The site posed a problem of charge. It was a largely helical surface crowded with arginines, and a binder had to accommodate their positive charges while covering the few nonpolar patches among them. The target was the ribonuclease P protein component from Actinomycetota, and the binder was an antibody Fv. Nothing was assayed: every structure and every effect on binding was a model's prediction.

Target: MMPAKYRLRRRGDVAHVLSKGKKTPSGSVVLHWLPQTNSEVSQVAFTVSKKVGNSVQRHRVTRVLRHIMMTEITQLNNPKAIVVRALSNAASTPTENLKRDIQTGISKVNANV

Starting binder: VH: EVQLVESGGGVVQPGRSLRLSCAASGFTFSDYFMHWVRQAPGKGPEWVAVIDDEGDEAHSADSVKGRFTISRDNSFNTLYLQMNSLGPEDTAVYYCARDPGDTPDDDEDSYRSFWGQGTLVTVSS VL: QSVLTQPPSVSGAPGQRVTISCTGSSSIKLIDGYFHWYQQLPGRAPKLLIFDANKRPSGVPDRFSGSKSGTSASLAITGLQTEDEAYYYCQSIDANKAQAVFGGGTKVTVL

Predicted complex (target, then binder):
Amino acid sequence: MMPAKYRLRRRGDVAHVLSKGKKTPSGSVVLHWLPQTNSEVSQVAFTVSKKVGNSVQRHRVTRVLRHIMMTEITQLNNPKAIVVRALSNAASTPTENLKRDIQTGISKVNANV
Amino acid sequence: EVQLVESGGGVVQPGRSLRLSCAASGFTFSDYFMHWVRQAPGKGPEWVAVIDDEGDEAHSADSVKGRFTISRDNSFNTLYLQMNSLGPEDTAVYYCARDPGDTPDDDEDSYRSFWGQGTLVTVSS
Amino acid sequence: QSVLTQPPSVSGAPGQRVTISCTGSSSIKLIDGYFHWYQQLPGRAPKLLIFDANKRPSGVPDRFSGSKSGTSASLAITGLQTEDEAYYYCQSIDANKAQAVFGGGTKVTVL
Repeated sequence: MMPAKYRLRRRGDVAHVLSKGKKTPSGSVVLHWLPQTNSEVSQVAFTVSKKVGNSVQRHRVTRVLRHIMMTEITQLNNPKAIVVRALSNAASTPTENLKRDIQTGISKVNANV
Repeated sequence: EVQLVESGGGVVQPGRSLRLSCAASGFTFSDYFMHWVRQAPGKGPEWVAVIDDEGDEAHSADSVKGRFTISRDNSFNTLYLQMNSLGPEDTAVYYCARDPGDTPDDDEDSYRSFWGQGTLVTVSS
Repeated sequence: QSVLTQPPSVSGAPGQRVTISCTGSSSIKLIDGYFHWYQQLPGRAPKLLIFDANKRPSGVPDRFSGSKSGTSASLAITGLQTEDEAYYYCQSIDANKAQAVFGGGTKVTVL
């Protein structure tokens, strides 16, 4: 499981990032992000809405995205508060392609200083 | 300690109904997807149904679809299986199981997949 | 047609290595995302042995390991011991149908 220090837990913070954050689309996900003000490290949350699929498909997507971000969150060049929002095509996206989408998205976030 | 205790099994005639219950304790029941799995005498396990953590969606095996309904009550930490139109092919031990996909890497005892001891359903004419 | 195929039995002497295969149908990606192994001792409920193809829960000896490739997965038991004599089942999920499925099981016999 992702360590607690990397989790964006407060409901208000998640909602704030979704509503006010920059949006970086990448394949099957959109990264919503803001500079981090509440932690010395980046923090991430995930949203996988019912548009993505049935509960098993959403559960798979969430688990896979969490596992990918466990290693990829340290690749952010400056602390960010990030919400990874799954798009409807995420349910049919293989694990390796979800990983590529996250890696590509993080590169784009890093380039947008 | 994590515990799952099934009840409601017994001997019934074909065409009848039964309702199984599973009392959960020792973990935060509302955080987990839950399953029913059955095992006929001398055979391997057969997955029966799953329900998501909030009870919003449920899915079942083709062999029981339309006859069995999984449900849960998170207020009472209880999982249910309503079994209608029972036939001899439904004779099995029925296990309540916590979804193994919810097990985190860093919490060994609280997050392990856990099965109950089972309750026997016998459909006999 | 979600079917997980396992050999019906394997055997080995104490101290040896045995492997158990589990193969999904070629038209269905049953292995991607959710793949687990269970051990079932006589008269007992199945017990989780390996989750997500290769992760070992705490309390499971490190002589048990798992791997996967494509639509196929393998459970390995090294340093085989007499208490390892049991049935072993693989499990996967068909995410499109939201249905789990177990393999037919493999009996491990310790000679």

Binder residues carry H: (heavy chain) or L: (light chain), and target residues have no prefix. Numbering runs sequentially along each chain, not by an antibody scheme. The parent was the best design at the time, initially the starting binder.

## Variant 1

H:Glu57Phe + H:Asp106Ser + L:Asp32Asn + L:Asp52Ile removed four acids. H:Glu57 had hydrogen-bonded to the Ser55 backbone and paired with Arg58, while H:Asp106 grazed Met1. L:Asp32 had engaged Arg60 and Thr95, and L:Asp52 had paired with Arg63.

What the set did was sharply reduce predicted binding. No reliable pose emerged, probably because three salt bridges were removed at once.

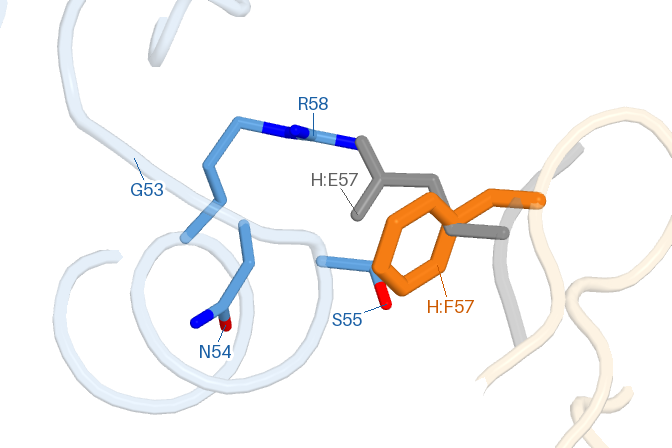
H:Glu57Phe overlaid on the parent's pose near Asn54, Ser55 and Arg58, with the old side chain gray, the new one orange and target residues blue. Throughout, dashed lines are the polar contacts of just the one model drawn; the description keeps to bonds found in a majority of the models.

## Variant 2

H:Asp52Asn + H:Glu57Asp altered two CDR-H2 residues that lay against Ser55, the second also reaching Arg58.

Carrying these, the binder formed a weaker predicted interaction than the parent, and its pose was uncertain. Aspartate kept the charge at H:57 but, being one methylene shorter, may have fallen short of its partners.

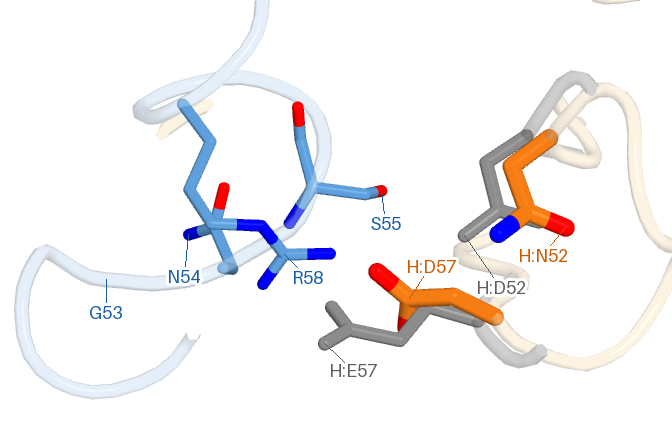
H:Glu57Asp + H:Asp52Asn overlaid on the parent's pose near Asn54, Ser55 and Arg58.

## Variant 3

In H:Asp99Asn + H:Asp105Thr + L:Asp52Leu + L:Ala98Gly, the heavy-chain aspartates had only brushed His59 and Met1, respectively. L:Asp52 had paired with Arg63, and L:Ala98 had rested on Val56.

These substitutions strongly disfavored binding in the model, which could not place the binder reliably. Losing three negative charges and the methyl against Val56 could each have contributed.

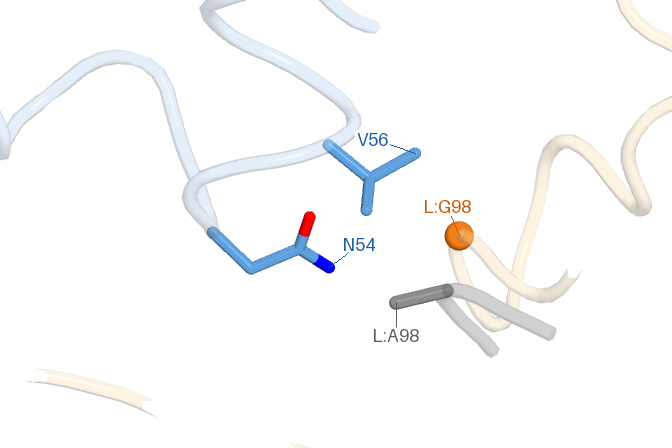
L:Ala98Gly overlaid on the parent's pose near Asn54 and Val56.

## Variant 4

L:Asp52Trp + L:Ala95His put rings in place of Arg63's acidic partner and a CDR-L3 alanine that skimmed Asn54 and Gln57.

The pair greatly reduced predicted binding and left no dependable pose. Like the earlier isoleucine and leucine, tryptophan at L:52 offered Arg63 no countercharge, a plausible cost that was never tested alone.

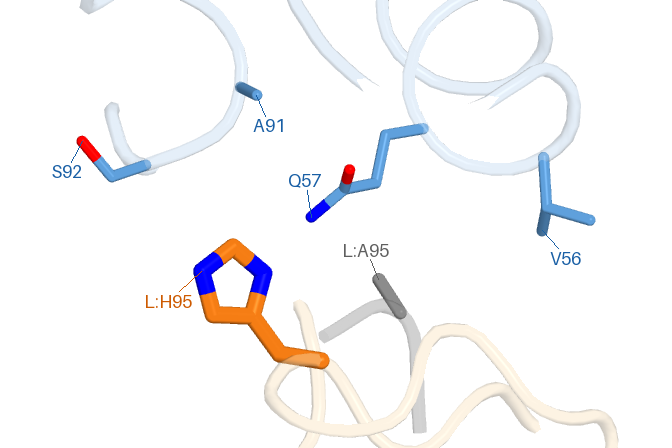
L:Ala95His with Val56, Gln57, Ala91 and Ser92.

## Variant 5

H:Val50Phe + H:Pro104Trp + H:Asp105Met + L:Asp32Phe introduced large nonpolar side chains. H:Val50 had lain at the edge of Val56, and the two CDR-H3 residues at the edge of Met1. L:Asp32 had bonded to Arg60 and Thr95.

The modelled interaction was far weaker than the parent's, with no settled pose. Crowding and the loss of L:Asp32's polar bonds were both possible causes.

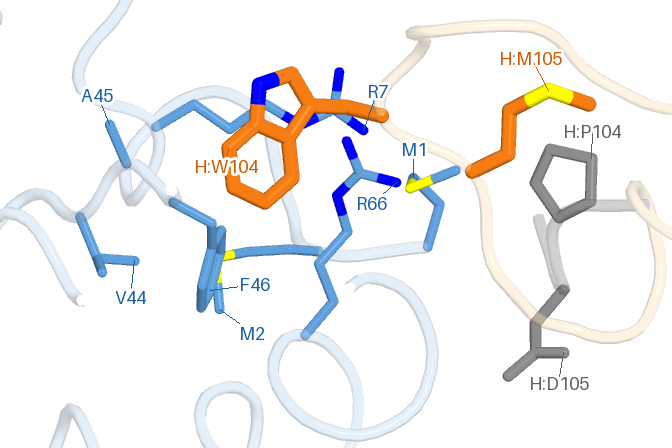
H:Pro104Trp + H:Asp105Met overlaid on the parent's pose near Met1, Met2, Arg7 and Arg66.

## Variant 6

H:Gly101Phe + H:Asp106Glu + L:Ile93Val + L:Ala95Tyr replaced one residue that packed on Val56, L:Ile93, and three with marginal contacts. H:Gly101 had been near His59 and Arg63, H:Asp106 near Met1, and L:Ala95 near Asn54 and Gln57.

The set had a roughly neutral influence on predicted binding, so the parent stayed. H:Phe101 packed on His59, Arg60 and Arg63, and L:Tyr95 covered Val56, Gln57 and Arg60, both adding hydrogen bonds. However, the pose shifted, L:Val93 drew back from Val56, and L:Gly33 and L:Asp52 lost their bonds to Arg63. Gains and losses apparently cancelled.

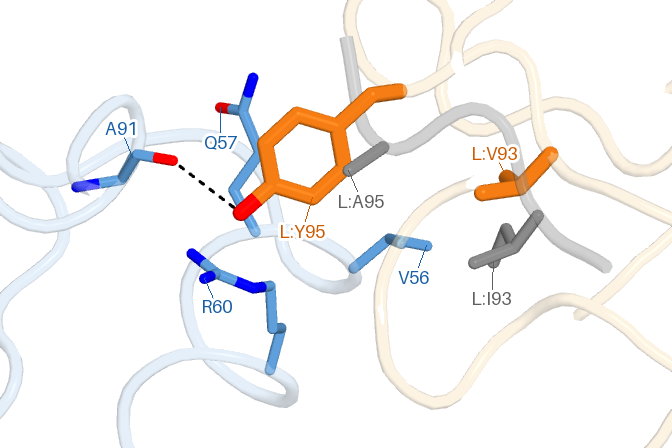
L:Ala95Tyr + L:Ile93Val with Val56, Gln57, Arg60 and Ala91.

## Variant 7

H:Gly101Tyr + L:Ala95Phe enlarged just the two small residues bordering His59 and Arg63, and Asn54 and Gln57.

What this did, basically, was leave predicted binding as it was, and the parent was retained. H:Tyr101 packed on Arg63 and L:Phe95 on Gln57 and Ala91, each adding a backbone hydrogen bond. H:Asp102 and L:Tyr34 lost their hold on His59, and L:Gly33 its bond to Arg63, which may have offset the gains.

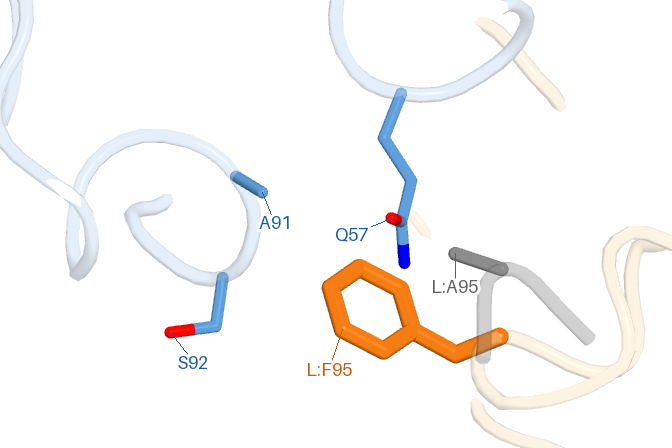
L:Ala95Phe with Gln57, Ala91 and Ser92, the parent overlaid on the new pose.

## Variant 8

H:Pro100Leu + H:Gly101Tyr + L:Ile93Thr + L:Ala95Tyr revisited those two lightly engaged positions. It also changed H:Pro100, which had no lasting target contact, and L:Ile93, which had rested on Val56.

Carrying all four, the binder formed a far stronger predicted interaction and became the new parent. H:Tyr101 packed on Arg63 and made a backbone hydrogen bond with His59. L:Tyr95 made one with Asn54 and spread across Val56, Gln57 and Arg60. H:Pro104 gained a backbone bond with Arg66, and L:Asp32 reached Pro94.

Aromatic faces suit arginine's flat guanidinium group and aliphatic stem, but rings at both positions had brought no net gain twice before. H:Leu100 made no stable contact and L:Thr93 hardly any, so they may have helped by shaping the loops. No single substitution could be credited.

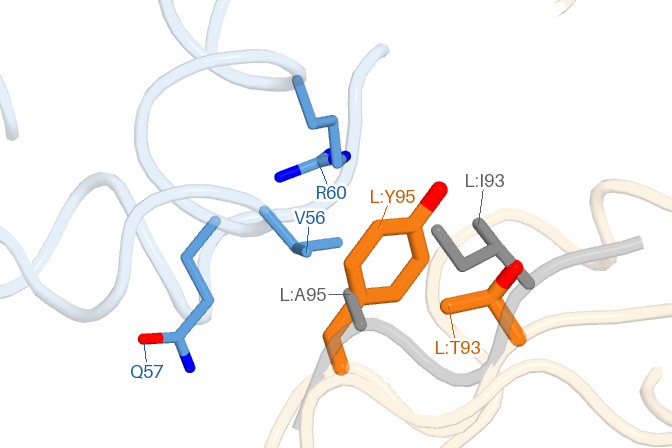
L:Ala95Tyr + L:Ile93Thr with Val56, Gln57 and Arg60.

## Variant 9

H:Asp99Ser + H:Tyr101Phe + H:Asp105Phe + L:Tyr95Phe removed the hydroxyls from the tyrosines on Arg63 and Arg60. It also replaced H:Asp99, which brushed His59, and H:Asp105, now just within reach of Arg7 and Arg66.

The combination strongly disfavored predicted binding and yielded no trustworthy pose. Phenylalanine had been tolerated at each ring position in the earlier parent, so the lost acids were at least as suspect as the hydroxyls.

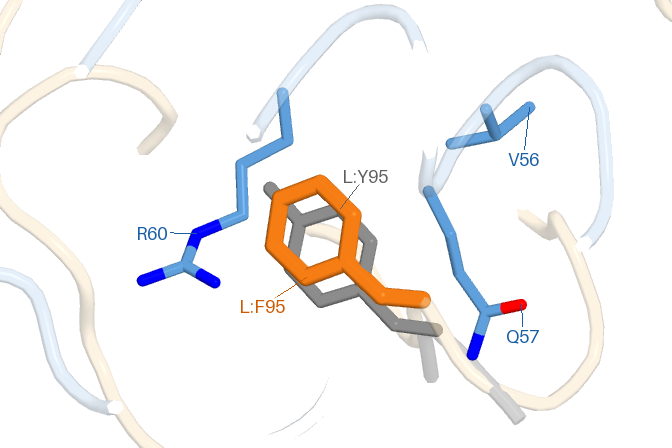
L:Tyr95Phe with Val56, Gln57 and Arg60.

## Variant 10

H:Asp52Glu + H:Tyr101Asp lengthened the acid lying on Ser55 and put another in place of the ring beside His59 and Arg63.

The effect was a steep fall in predicted binding, with the pose unresolved. Despite its complementary charge, aspartate probably could not replace the ring's broad contact with Arg63, though the longer H:Glu52 may also have interfered.

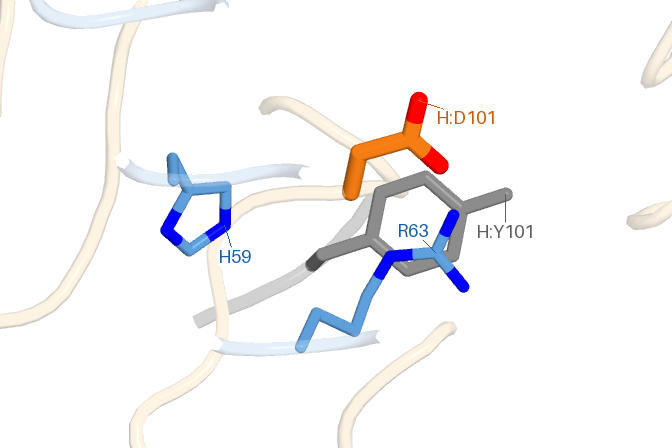
H:Tyr101Asp with His59 and Arg63.

## Variant 11

H:Asp52Asn + H:Asp102Pro neutralized the acid on Ser55 and a CDR-H3 acid that by now only skimmed His59.

The predicted interaction was stronger than the parent's, and both substitutions were carried forward. Neither new residue made much contact. Instead, H:Glu57 gained packing on Asn54 and another hydrogen bond to Ser55, and H:Asp105 bonded to the Met2 backbone, while H:Pro104 released Arg66. Proline may have stiffened CDR-H3 in a useful shape. The presence of H:Asn52 here also pointed to H:Glu57Asp as the likelier liability in variant 2.

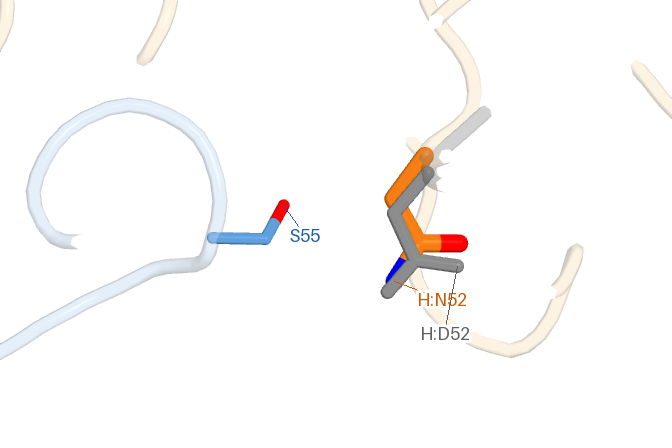
H:Asp52Asn with Ser55.

## Variant 12

H:Asp99Tyr + H:Tyr101Asp + H:Asp106Gly + L:Asp32Asn changed two acids marginally touching His59 and Met1, and the ring on Arg63. It also neutralized L:Asp32, which paired with Arg60, packed on Pro94 and bonded to both the backbone and side chain of Thr95.

These changes heavily disfavored binding in the model, and no credible pose was found. Giving up both the ring and the Arg60 salt bridge was a likely cause.

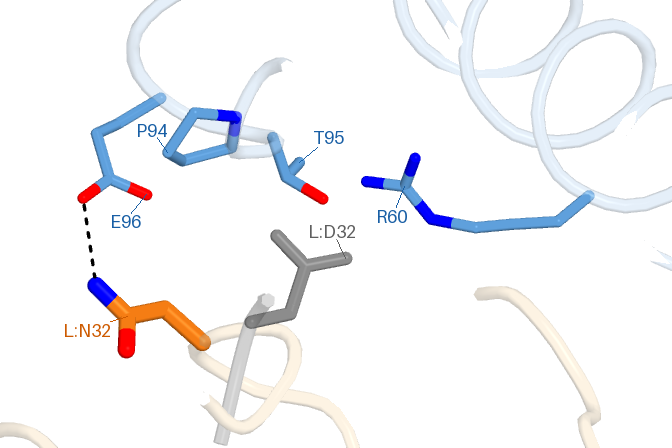
L:Asp32Asn with Arg60, Pro94, Thr95 and Glu96.

## Variant 13

L:Asp32Gln + L:Tyr95Asp moved a negative charge from CDR-L1, where it engaged Arg60 and Thr95, to the position whose ring covered Val56, Gln57 and Arg60.

What the exchange did was greatly reduce predicted binding. L:Asp95 did form a salt bridge with Arg60, but the ring's packing vanished, L:Gln32 merely leaned on Thr95, and L:Asn96 lost its bond to Gln57. A countercharge alone seemed insufficient to replace that network.

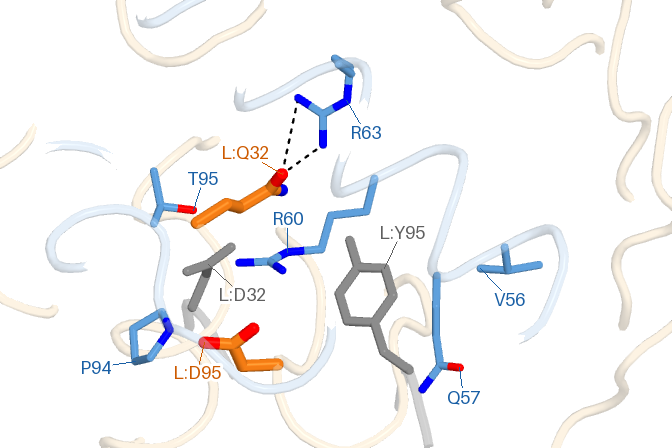
L:Asp32Gln + L:Tyr95Asp with Val56, Gln57, Arg60, Pro94 and Thr95.

## Variant 14

H:Asp105Tyr + H:Glu108Thr + L:Asp32His + L:Tyr34Leu replaced two well-connected acids. H:Asp105 had paired with Arg7 and contacted Met1, Met2 and Arg66, and L:Asp32 had held Arg60 and Thr95. H:Glu108 and L:Tyr34 had only grazed His67 and Thr95, respectively.

The binder formed a weaker predicted interaction than the parent. H:Tyr105 packed widely, reaching Met70 and bonding to His67, and L:Leu34 met Arg60. Yet both salt bridges disappeared and H:Tyr111 lost His67, which probably outweighed the added packing.

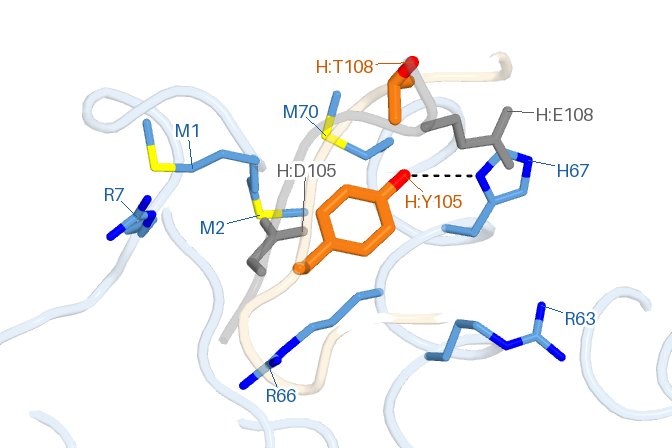
H:Asp105Tyr + H:Glu108Thr with Met1, Met2, Arg7, Arg66, His67 and Met70.

## Variant 15

H:Phe33Tyr + L:Ile31Phe added a hydroxyl to the CDR-H1 ring on Ser55, Val56 and His59, and enlarged the CDR-L1 residue on Ser92.

The pair disfavored predicted binding. H:Tyr33 bonded to the Ser55 backbone but no longer packed on Val56, while L:Phe31 reached Pro94 and H:Asp56 paired with Lys50. Uncovering Val56 may have mattered, but with so many gains the contacts did not clearly explain the decline.

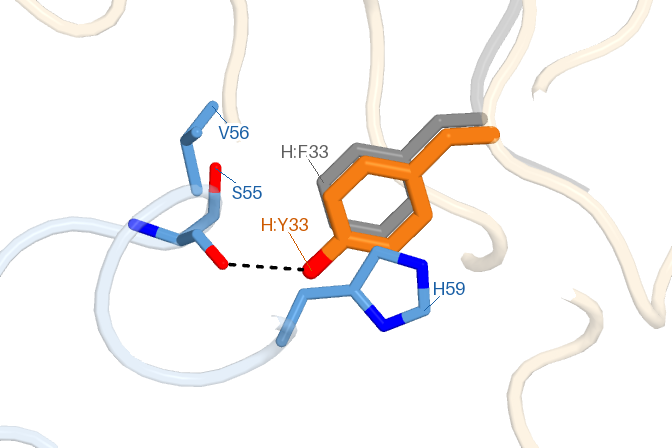
H:Phe33Tyr with Ser55, Val56 and His59.

## Variant 16

H:Glu57Arg + L:Tyr34Lys placed positive charges where a glutamate had gripped Asn54 and Ser55 and a tyrosine had brushed Thr95.

This cut predicted binding severely. The binder adopted a different pose, with H:Arg57 against Lys22, Lys23, Asn112 and Val113, and L:Lys34 against Arg100. Repulsion from the arginine-rich site was a likely reason.

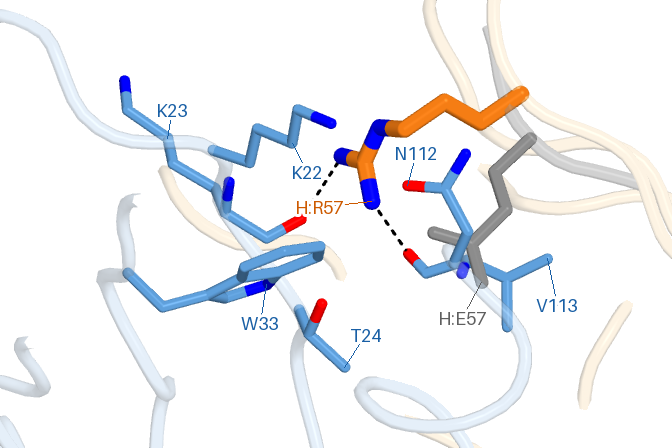
H:Glu57Arg with Lys22, Lys23, Asn112 and Val113, the parent overlaid on the new pose.

## Variant 17

H:Tyr111Glu + L:Ile31Gln replaced a ring that packed on and hydrogen-bonded to His67, and the isoleucine on Ser92.

The predicted interaction was much weaker than the parent's. Neither new residue held a target contact, H:Thr103 lost its backbone bond with Arg66, and H:Asp105 let go of Met1 and Met2. The ring may have been bracing CDR-H3, although the two substitutions were not separated.

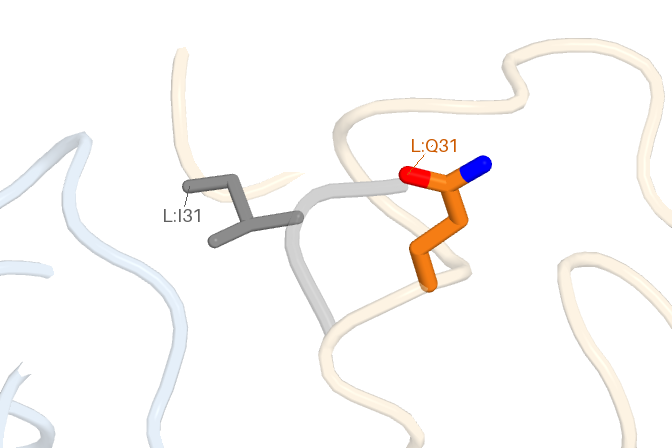
L:Ile31Gln with the parent overlaid on the new pose and no target residue near enough to draw.

## What the predictions favored

Variant 11 was the best design, with a confidently modelled interface and far better predicted binding than the start. It carried H:Asp52Asn + H:Pro100Leu + H:Gly101Tyr + H:Asp102Pro + L:Ile93Thr + L:Ala95Tyr.

Final binder: VH: EVQLVESGGGVVQPGRSLRLSCAASGFTFSDYFMHWVRQAPGKGPEWVAVINDEGDEAHSADSVKGRFTISRDNSFNTLYLQMNSLGPEDTAVYYCARDLYPTPDDDEDSYRSFWGQGTLVTVSS VL: QSVLTQPPSVSGAPGQRVTISCTGSSSIKLIDGYFHWYQQLPGRAPKLLIFDANKRPSGVPDRFSGSKSGTSASLAITGLQTEDEAYYYCQSTDYNKAQAVFGGGTKVTVL

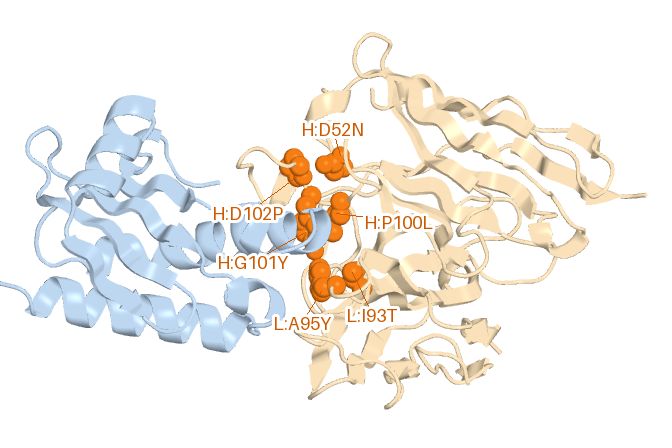
The final complex, with the target pale blue, the binder pale orange and side chains differing from the start as orange spheres.

The predictions favored aromatic cover along the helix from Ser55 to His67: H:Phe33 on Val56 and His59, H:Tyr101 on Arg63, L:Tyr95 on Gln57 and Arg60, and H:Tyr111 on His67. They also favored acids that made several contacts at once: L:Asp32 at Arg60 and Thr95, H:Asp105 at Arg7 and the N-terminus, and the longer H:Glu57 at Asn54 and Ser55. Nonpolar L:Ala98 and L:Ile31 rested on Val56 and Ser92, while L:Asn96 and H:Thr103 supplied hydrogen bonds with Gln57 and Arg66.

Most of these preferences were inferred from grouped substitutions. Lightly engaged acids at H:52 and H:102 could be given up, but the predictions argued against removing the well-connected acids or L:Asp52, adding positive charge, or trading the interface rings for carboxylates, even beside an arginine.